Side-chain swaps in a minibinder against Lep d 7

The target was Lep d 7, an allergen of the mite Lepidoglyphus destructor.

Target sequence: HKPAYYDDNMANQMVDQIVKSLTTKKELDPFKIEQTKVPIDKKIGLIHIKGSATIKNAVITGLSHISRRGDAKIDTDGGAFAATLKLGDKNIRIKTDLHLDLGKIIHPNLKFEGHIGDIDMKLKLKLDAEGKPSLDQFEIDEFEQVELFIHGLGPLDPLVDVIADSFVKYFNPQARKLVTDMLKPILVEEIKKLKLN

Starting binder, 65 residues: MKIHFELTPSQQRAHRRFNRDWRAMTRLIRAAERRNGGPLTPDEQQALLDQQAEAIERKGDDADR

Co-folded model of the target and the binder:
Amino acid sequence: HKPAYYDDNMANQMVDQIVKSLTTKKELDPFKIEQTKVPIDKKIGLIHIKGSATIKNAVITGLSHISRRGDAKIDTDGGAFAATLKLGDKNIRIKTDLHLDLGKIIHPNLKFEGHIGDIDMKLKLKLDAEGKPSLDQFEIDEFEQVELFIHGLGPLDPLVDVIADSFVKYFNPQARKLVTDMLKPILVEEIKKLKLN
Amino acid sequence: MKIHFELTPSQQRAHRRFNRDWRAMTRLIRAAERRNGGPLTPDEQQALLDQQAEAIERKGDDADR
């Protein structure tokens, strides 16, 4: 059973309904992140650090400005209808307090601010036999125009290279996972509310 | 990606103390490795630093003056 009335205009209307529902949620912007603690086990110079980082007071802003990027595409994938959609956002900011516990002697308190200039997201919806949509895929592309500010250490401090390397390696995938985990349940719920008659 | 490390004037004392403590820890470990004839295990290193923690913190406080 293929719904004959699904075309690009209807797909665009579905996307626009989802976007409107997302961007009116107060909890999306500012989005407060629960405190978390991650272990550190790393050698820096001669010193082996066995400690932890506590990420607290973490807030994301800017997610209320999500918008559709281009037209949705309807296709057949394995004999079923699917809709592929693109969403985007700009000028996302992440701020956290960062407490490093590197032992009894060294336990600095830092502040972190991340600026993400551009986020690009892809959704794929599938339609069941009754024509009801559900979320099939949700992916966030690597962030672009990223600039990070760490306050509390100078550029020549012993930890700088290790922290910088960690952010280069992990910031994009970890922040994308965070935003994905945050948005995906909301998307699932809003897609359930769609009425396409 | 651009990463910036920044200090405000209010952070200068903590910055100086951090660097002094790091250097003190490095000196203690280097001396212990010479006595040991090779690297310390992470547990041995931690025990050494814990044993000396008050002395290192006291030196850091004095140097901030």
């Amino acid at each position: 059973h293929k719904p004959a009335y699904y075309d690009d205009n209807m797909a665009n209307q579905m996307v626009d309904q989802i976007v409107k529902s997302l961007t009116t949620k107060k909890e999306l912007d500012p989005f407060k992140i629960e405190q978390t603690k991650v272990p550190i086990d790393k050698k820096i110079g001669l010193i082996h650090i066995k400690g932890s980082a506590t990420i607290k007071n973490a807030v994301i802003t800017g997610l209320s400005h999500i918008s559709r990027r281009g037209d949705a595409k309807i296709d057949t994938d394995g004999g079923a209808f699917a809709a592929t959609l693109k969403l985007g956002d700009k000028n996302i900011r992440i701020k956290t307090d960062l407490h490093l516990d590197l032992g009894k002697i060294i336990h600095p308190n830092l502040k972190f601010e991340g600026h993400i200039g551009d986020i690009d997201m892809k959704l794929k919806l599938k339609l069941d036999a009754e024509g009801k949509p559900s979320l099939d895929q949700f992916e966030i592309d690597e962030f672009e125009q990223v600039e990070l500010f760490i306050h509390g250490l100078g550029p020549l401090d012993p930890l700088v290279d290790v922290i910088a390397d960690s952010f280069v390696k992990y910031f994009n995938p970890q922040a994308r996972k965070l935003v994905t985990d945050m948005l995906k349940p909301i998307l699932v719920e809003e897609i359930k509310k769609l009425k396409l008659n | 990606m651009k990463i910036h490390f920044e200090l405000t004037p209010s952070q200068q004392r903590a910055h100086r103390r951090f660097n002094r403590d790091w250097r003190a820890m490095t000196r203690l470990i280097r001396a212990a490795e010479r006595r040991n004839g090779g690297p310390l295990t992470p547990d041995e290193q931690q025990a050494l630093l814990d044993q000396q923690a008050e002395a290192i913190e006291r030196k850091g406080d004095d140097a901030d003056r």

The target's site comprised a strand (V146–H151), the following loop carrying D157, a largely nonpolar helix (L159–F171), and a hydrophobic patch around L46, I47, I105 and I106. The binder paired its N-terminal strand with the target strand and laid two helices over the patch. All structures and binding outcomes were computational predictions, with nothing measured experimentally.

1. The swaps M25→L and P42→H, one in each helix, were predicted to destabilize the complex. Leucine kept methionine's contacts with target I47 and I105 but lost I106, while residue 42 traded target H48 for K50. The branched leucine may have fitted the patch less well, although neither swap was tested alone.

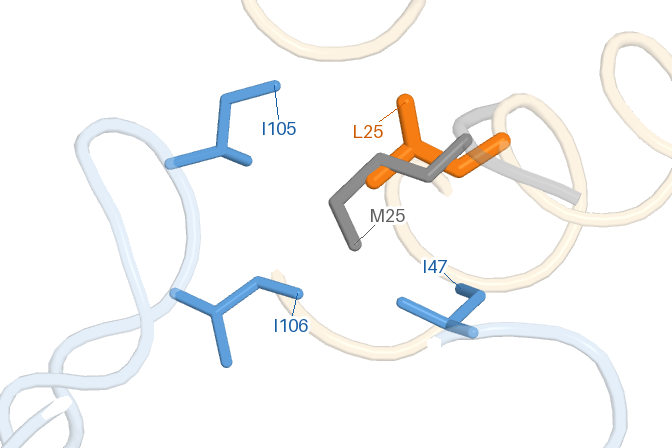
M25→L beside target I47, I105 and I106, with the old side chain gray, the new one orange and target residues blue. Only one of the repeated predictions is pictured each time, with dashes for its possible hydrogen bonds; some don't hold up in repeat predictions, and the text doesn't count them.

2. H4→K in the strand and Q45→M in the second helix were computed to be strongly unfavorable. H4 had hydrogen-bonded to target E147 and rested against F149. Q45 had hydrogen-bonded to the backbone of target L46 and H48, a role methionine is poorly equipped for. The candidate could not be placed reliably, so its new contacts were unknown.

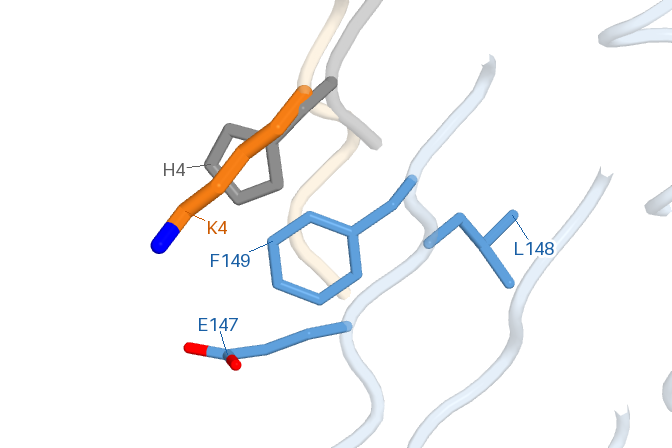
H4→K with target E147, L148 and F149.

3. Combining H4→R with the helix swaps E33→R and A53→S was predicted to diminish binding. E33 had only grazed target L46, whereas A53 had sat against target K104 and I105. Again no dependable bound model emerged. Both this candidate and the previous one removed H4, suggesting, without isolating, a role for its ring.

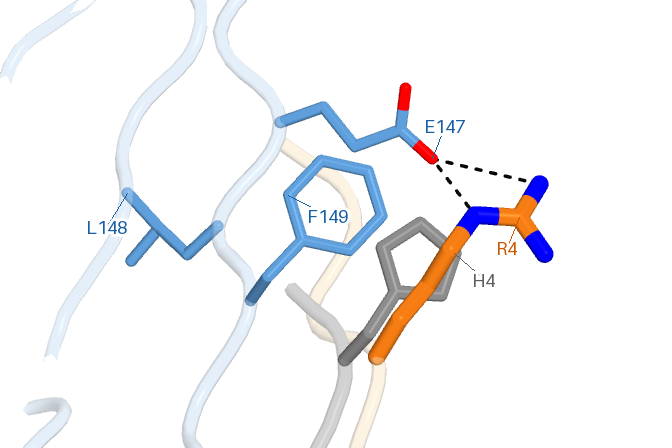
H4→R with target E147, L148 and F149.

4. D21→A and M25→I, in the first helix, left predicted binding essentially unchanged. Alanine nearly lost contact with target I105, while isoleucine retained methionine's partners, target I47, I105 and I106. Covering that hydrophobic surface may have mattered more than having methionine itself. The starting sequence remained the best design so far.

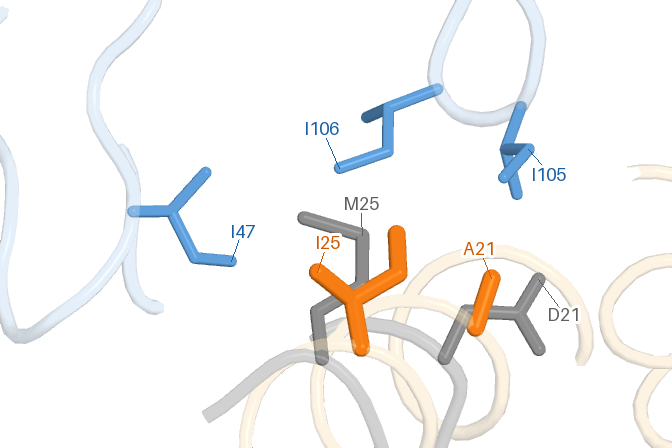
M25→I and D21→A near target I47, I105 and I106.

5. F18→M, in the first helix, was computed to be about neutral and was not kept. Methionine preserved contact with target I106, L153 and D157, gave up P158 and L159, and reached P108. A flexible nonpolar chain apparently could stand in for the aromatic ring.

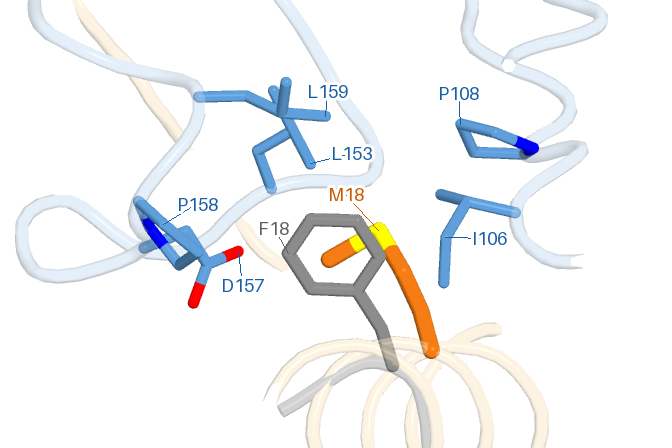
F18→M among target I106, P108, L153, D157, P158 and L159.

6. F18→M together with N19→R and E57→R was predicted to stabilize the complex slightly. Residue 19 exchanged a hydrogen bond to target D157 for a salt bridge. M18 touched target I106 and L153, and R57, in the second helix, made no lasting contact. Since F18→M alone had been neutral, the new charge pair was a plausible but unproven cause. This candidate became the best design so far.

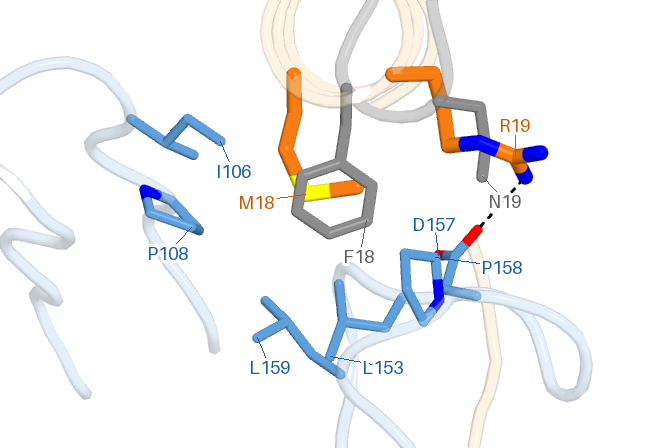
F18→M and N19→R near target I106, L153 and D157.

7. K2→H in the strand and T26→W in the first helix were computed to be unfavorable. H2 kept the backbone pairing with target V146 and L148 and added contact with E147. W26 leaned on target I47, which threonine had only brushed. However, binder Q11 lost its hydrogen bonds to the backbone of target H151 and G152, perhaps outweighing the added packing.

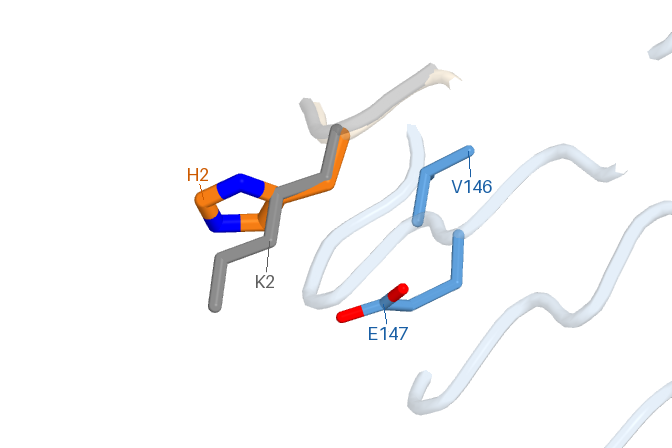
K2→H beside target V146 and E147.

8. E6→D in the strand and Q46→I in the second helix were predicted to boost binding. The shorter aspartate retained backbone bonds to target I150, G152 and L153 and hydrogen-bonded to H151, which glutamate had simply rested against. Isoleucine settled against target K50, scarcely reached before, possibly using the lysine's nonpolar stem. Either could have contributed, and both were carried forward.

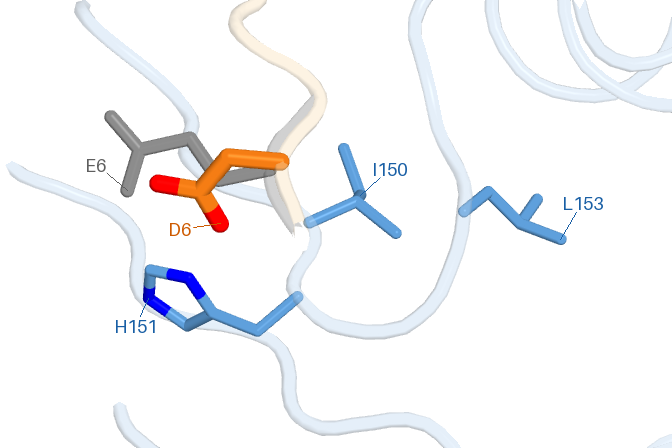
E6→D beside target I150, H151 and L153.

9. The neighboring swaps D21→S and W22→Y were predicted to destabilize the complex severely. Tryptophan had spanned target I44, I47, I106, P158 and L159; tyrosine reached only I47 and P158. Serine merely skimmed target I105 and I106, and binder H15 lost its hydrogen bond to target D157. The smaller, more polar ring probably underfilled a hydrophobic hollow, though serine may have shared the blame.

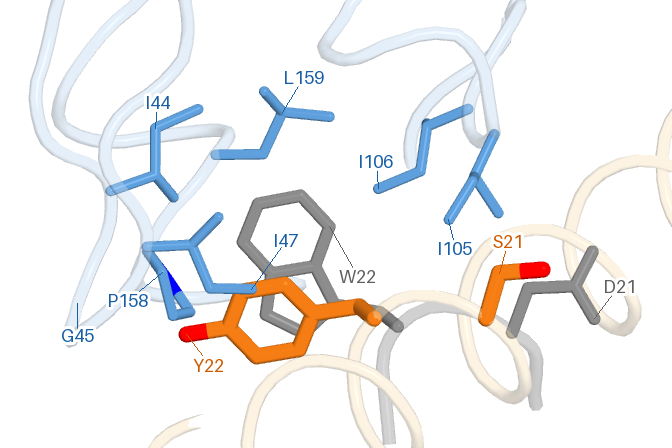
W22→Y and D21→S among target I44, I47, I105, I106, P158 and L159.

10. The reversal D6→E, paired with H15→T in the first helix, was computed to be unfavorable. E6 still hydrogen-bonded to target H151 but lost the backbone bonds to G152 and L153. Residue 15 exchanged its hydrogen bond with target D157 for one to the G154 backbone. Both changes may have loosened the hold on this loop.

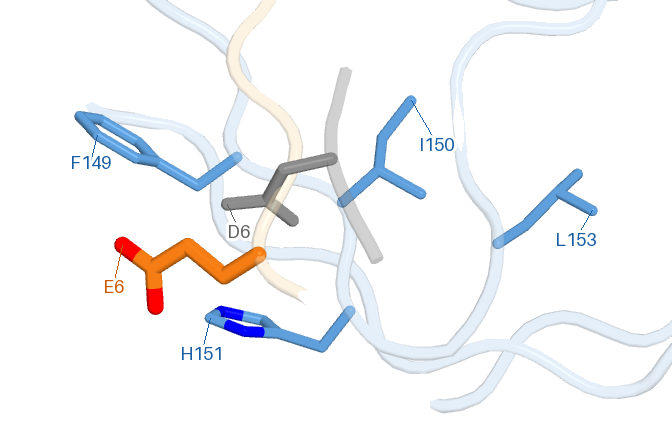
D6→E beside target F149, I150, H151 and L153.

11. H15→T, this time with D21→M, was predicted to diminish binding. Threonine again left target D157 for G154 and L156, while methionine touched target I105 as aspartate had. The repeated pattern suggested that histidine's bond to D157 was worth keeping, although H15→T was never tested alone.

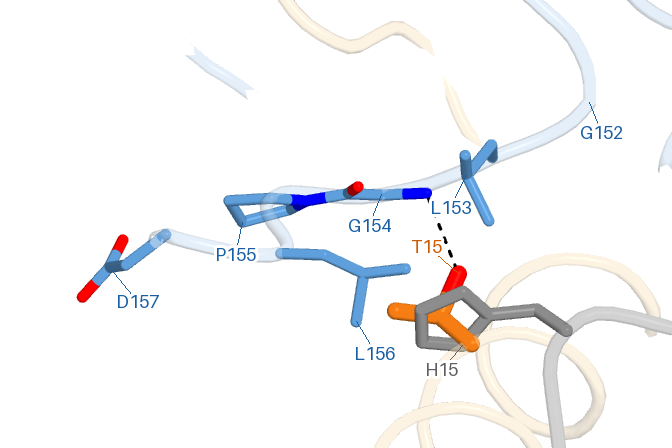
H15→T along the target loop from G152 to D157.

12. On its own, D21→H was predicted to destabilize the complex. Both residues lay against target I105, so the local contacts did not explain the result. Farther away, binder H4 lost its hydrogen bond to target E147, as in the previous candidate. A bulkier residue 21 may have shifted the binder's seating.

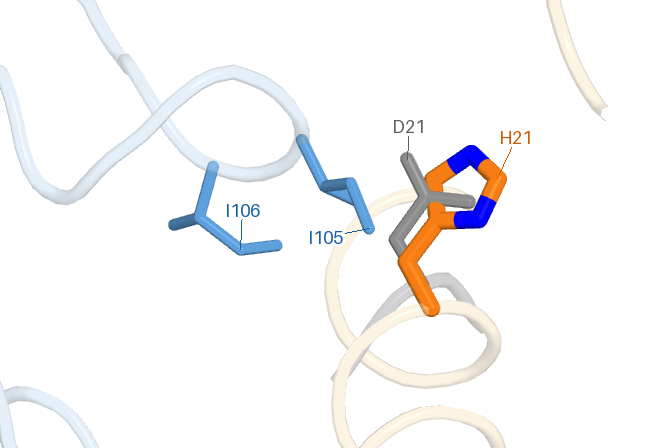
D21→H near target I105 and I106.

13. I29→V, in the first helix, was computed to be favorable. Isoleucine had made only glancing contact with target L46, whereas valine nestled against I47, with no contact changes elsewhere. Being one carbon smaller apparently gave it a better fit on the hydrophobic patch. This candidate became the best design so far.

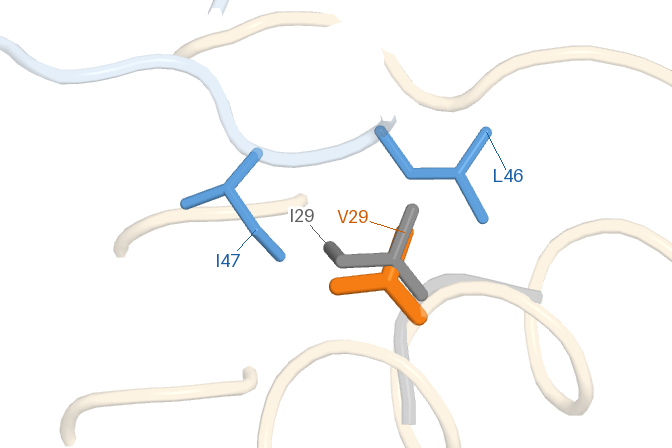
I29→V beside target L46 and I47.

14. Q45→N, Q51→E and K59→E, all in the second helix, were predicted to boost binding and were kept. The shorter amide preserved the hydrogen bonds to the backbone of target L46 and H48 but stopped touching I47. Binder V29, I46 and L49 gained contacts with target L46, H48 and I47, respectively, while binder D43 lost a salt bridge to target K50. Asparagine may have let the helix sit closer. E51 and E59 had no persistent target contacts, but indirect effects could not be excluded.

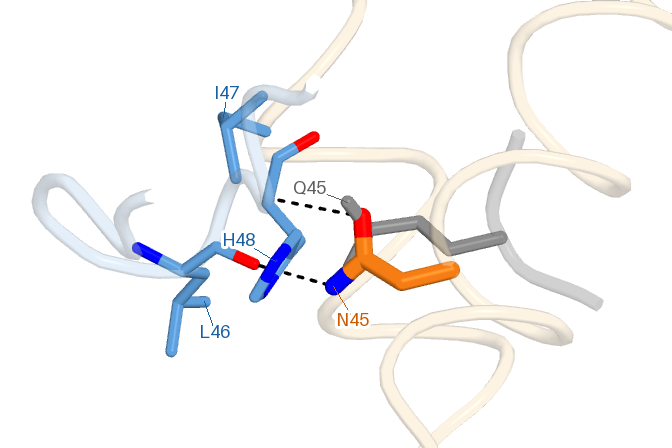
Q45→N beside target L46, I47 and H48.

Candidate 14 was the best overall, carrying E6→D, F18→M, N19→R, I29→V, Q45→N, Q46→I, Q51→E, E57→R and K59→E. It was computed to be far more favorable than the start, with a confidently modelled interface.

Final binder: MKIHFDLTPSQQRAHRRMRRDWRAMTRLVRAAERRNGGPLTPDENIALLDEQAEAIRREGDDADR

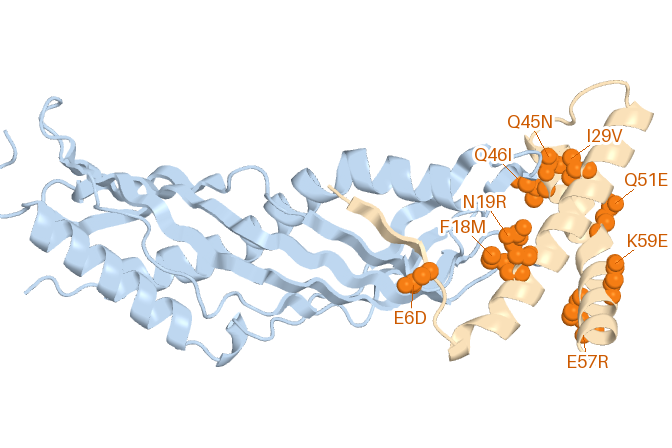
The final complex, with the target pale blue, the binder pale orange and side chains differing from the start as orange spheres.

The predictions favored a binder strand paired with target V146–L153, with nonpolar M1, I3 and F5 against the target's strand and helix, and H4 and D6 hydrogen-bonding to target E147 and H151. In the first helix, they favored H15 and positively charged R19 facing target D157, the large aromatic W22, nonpolar chains at 18 and 25, and a compact valine at 29. In the second, they favored a short amide at 45 for the target backbone and isoleucine at 46 against target K50.

They argued against replacing binder H4 or H15, shrinking W22, enlarging residue 21, or adding bulk at 2 and 26 together. Most of these preferences came from combined swaps or modelled contacts; the clearest single-swap evidence was for valine at 29 and against histidine at 21.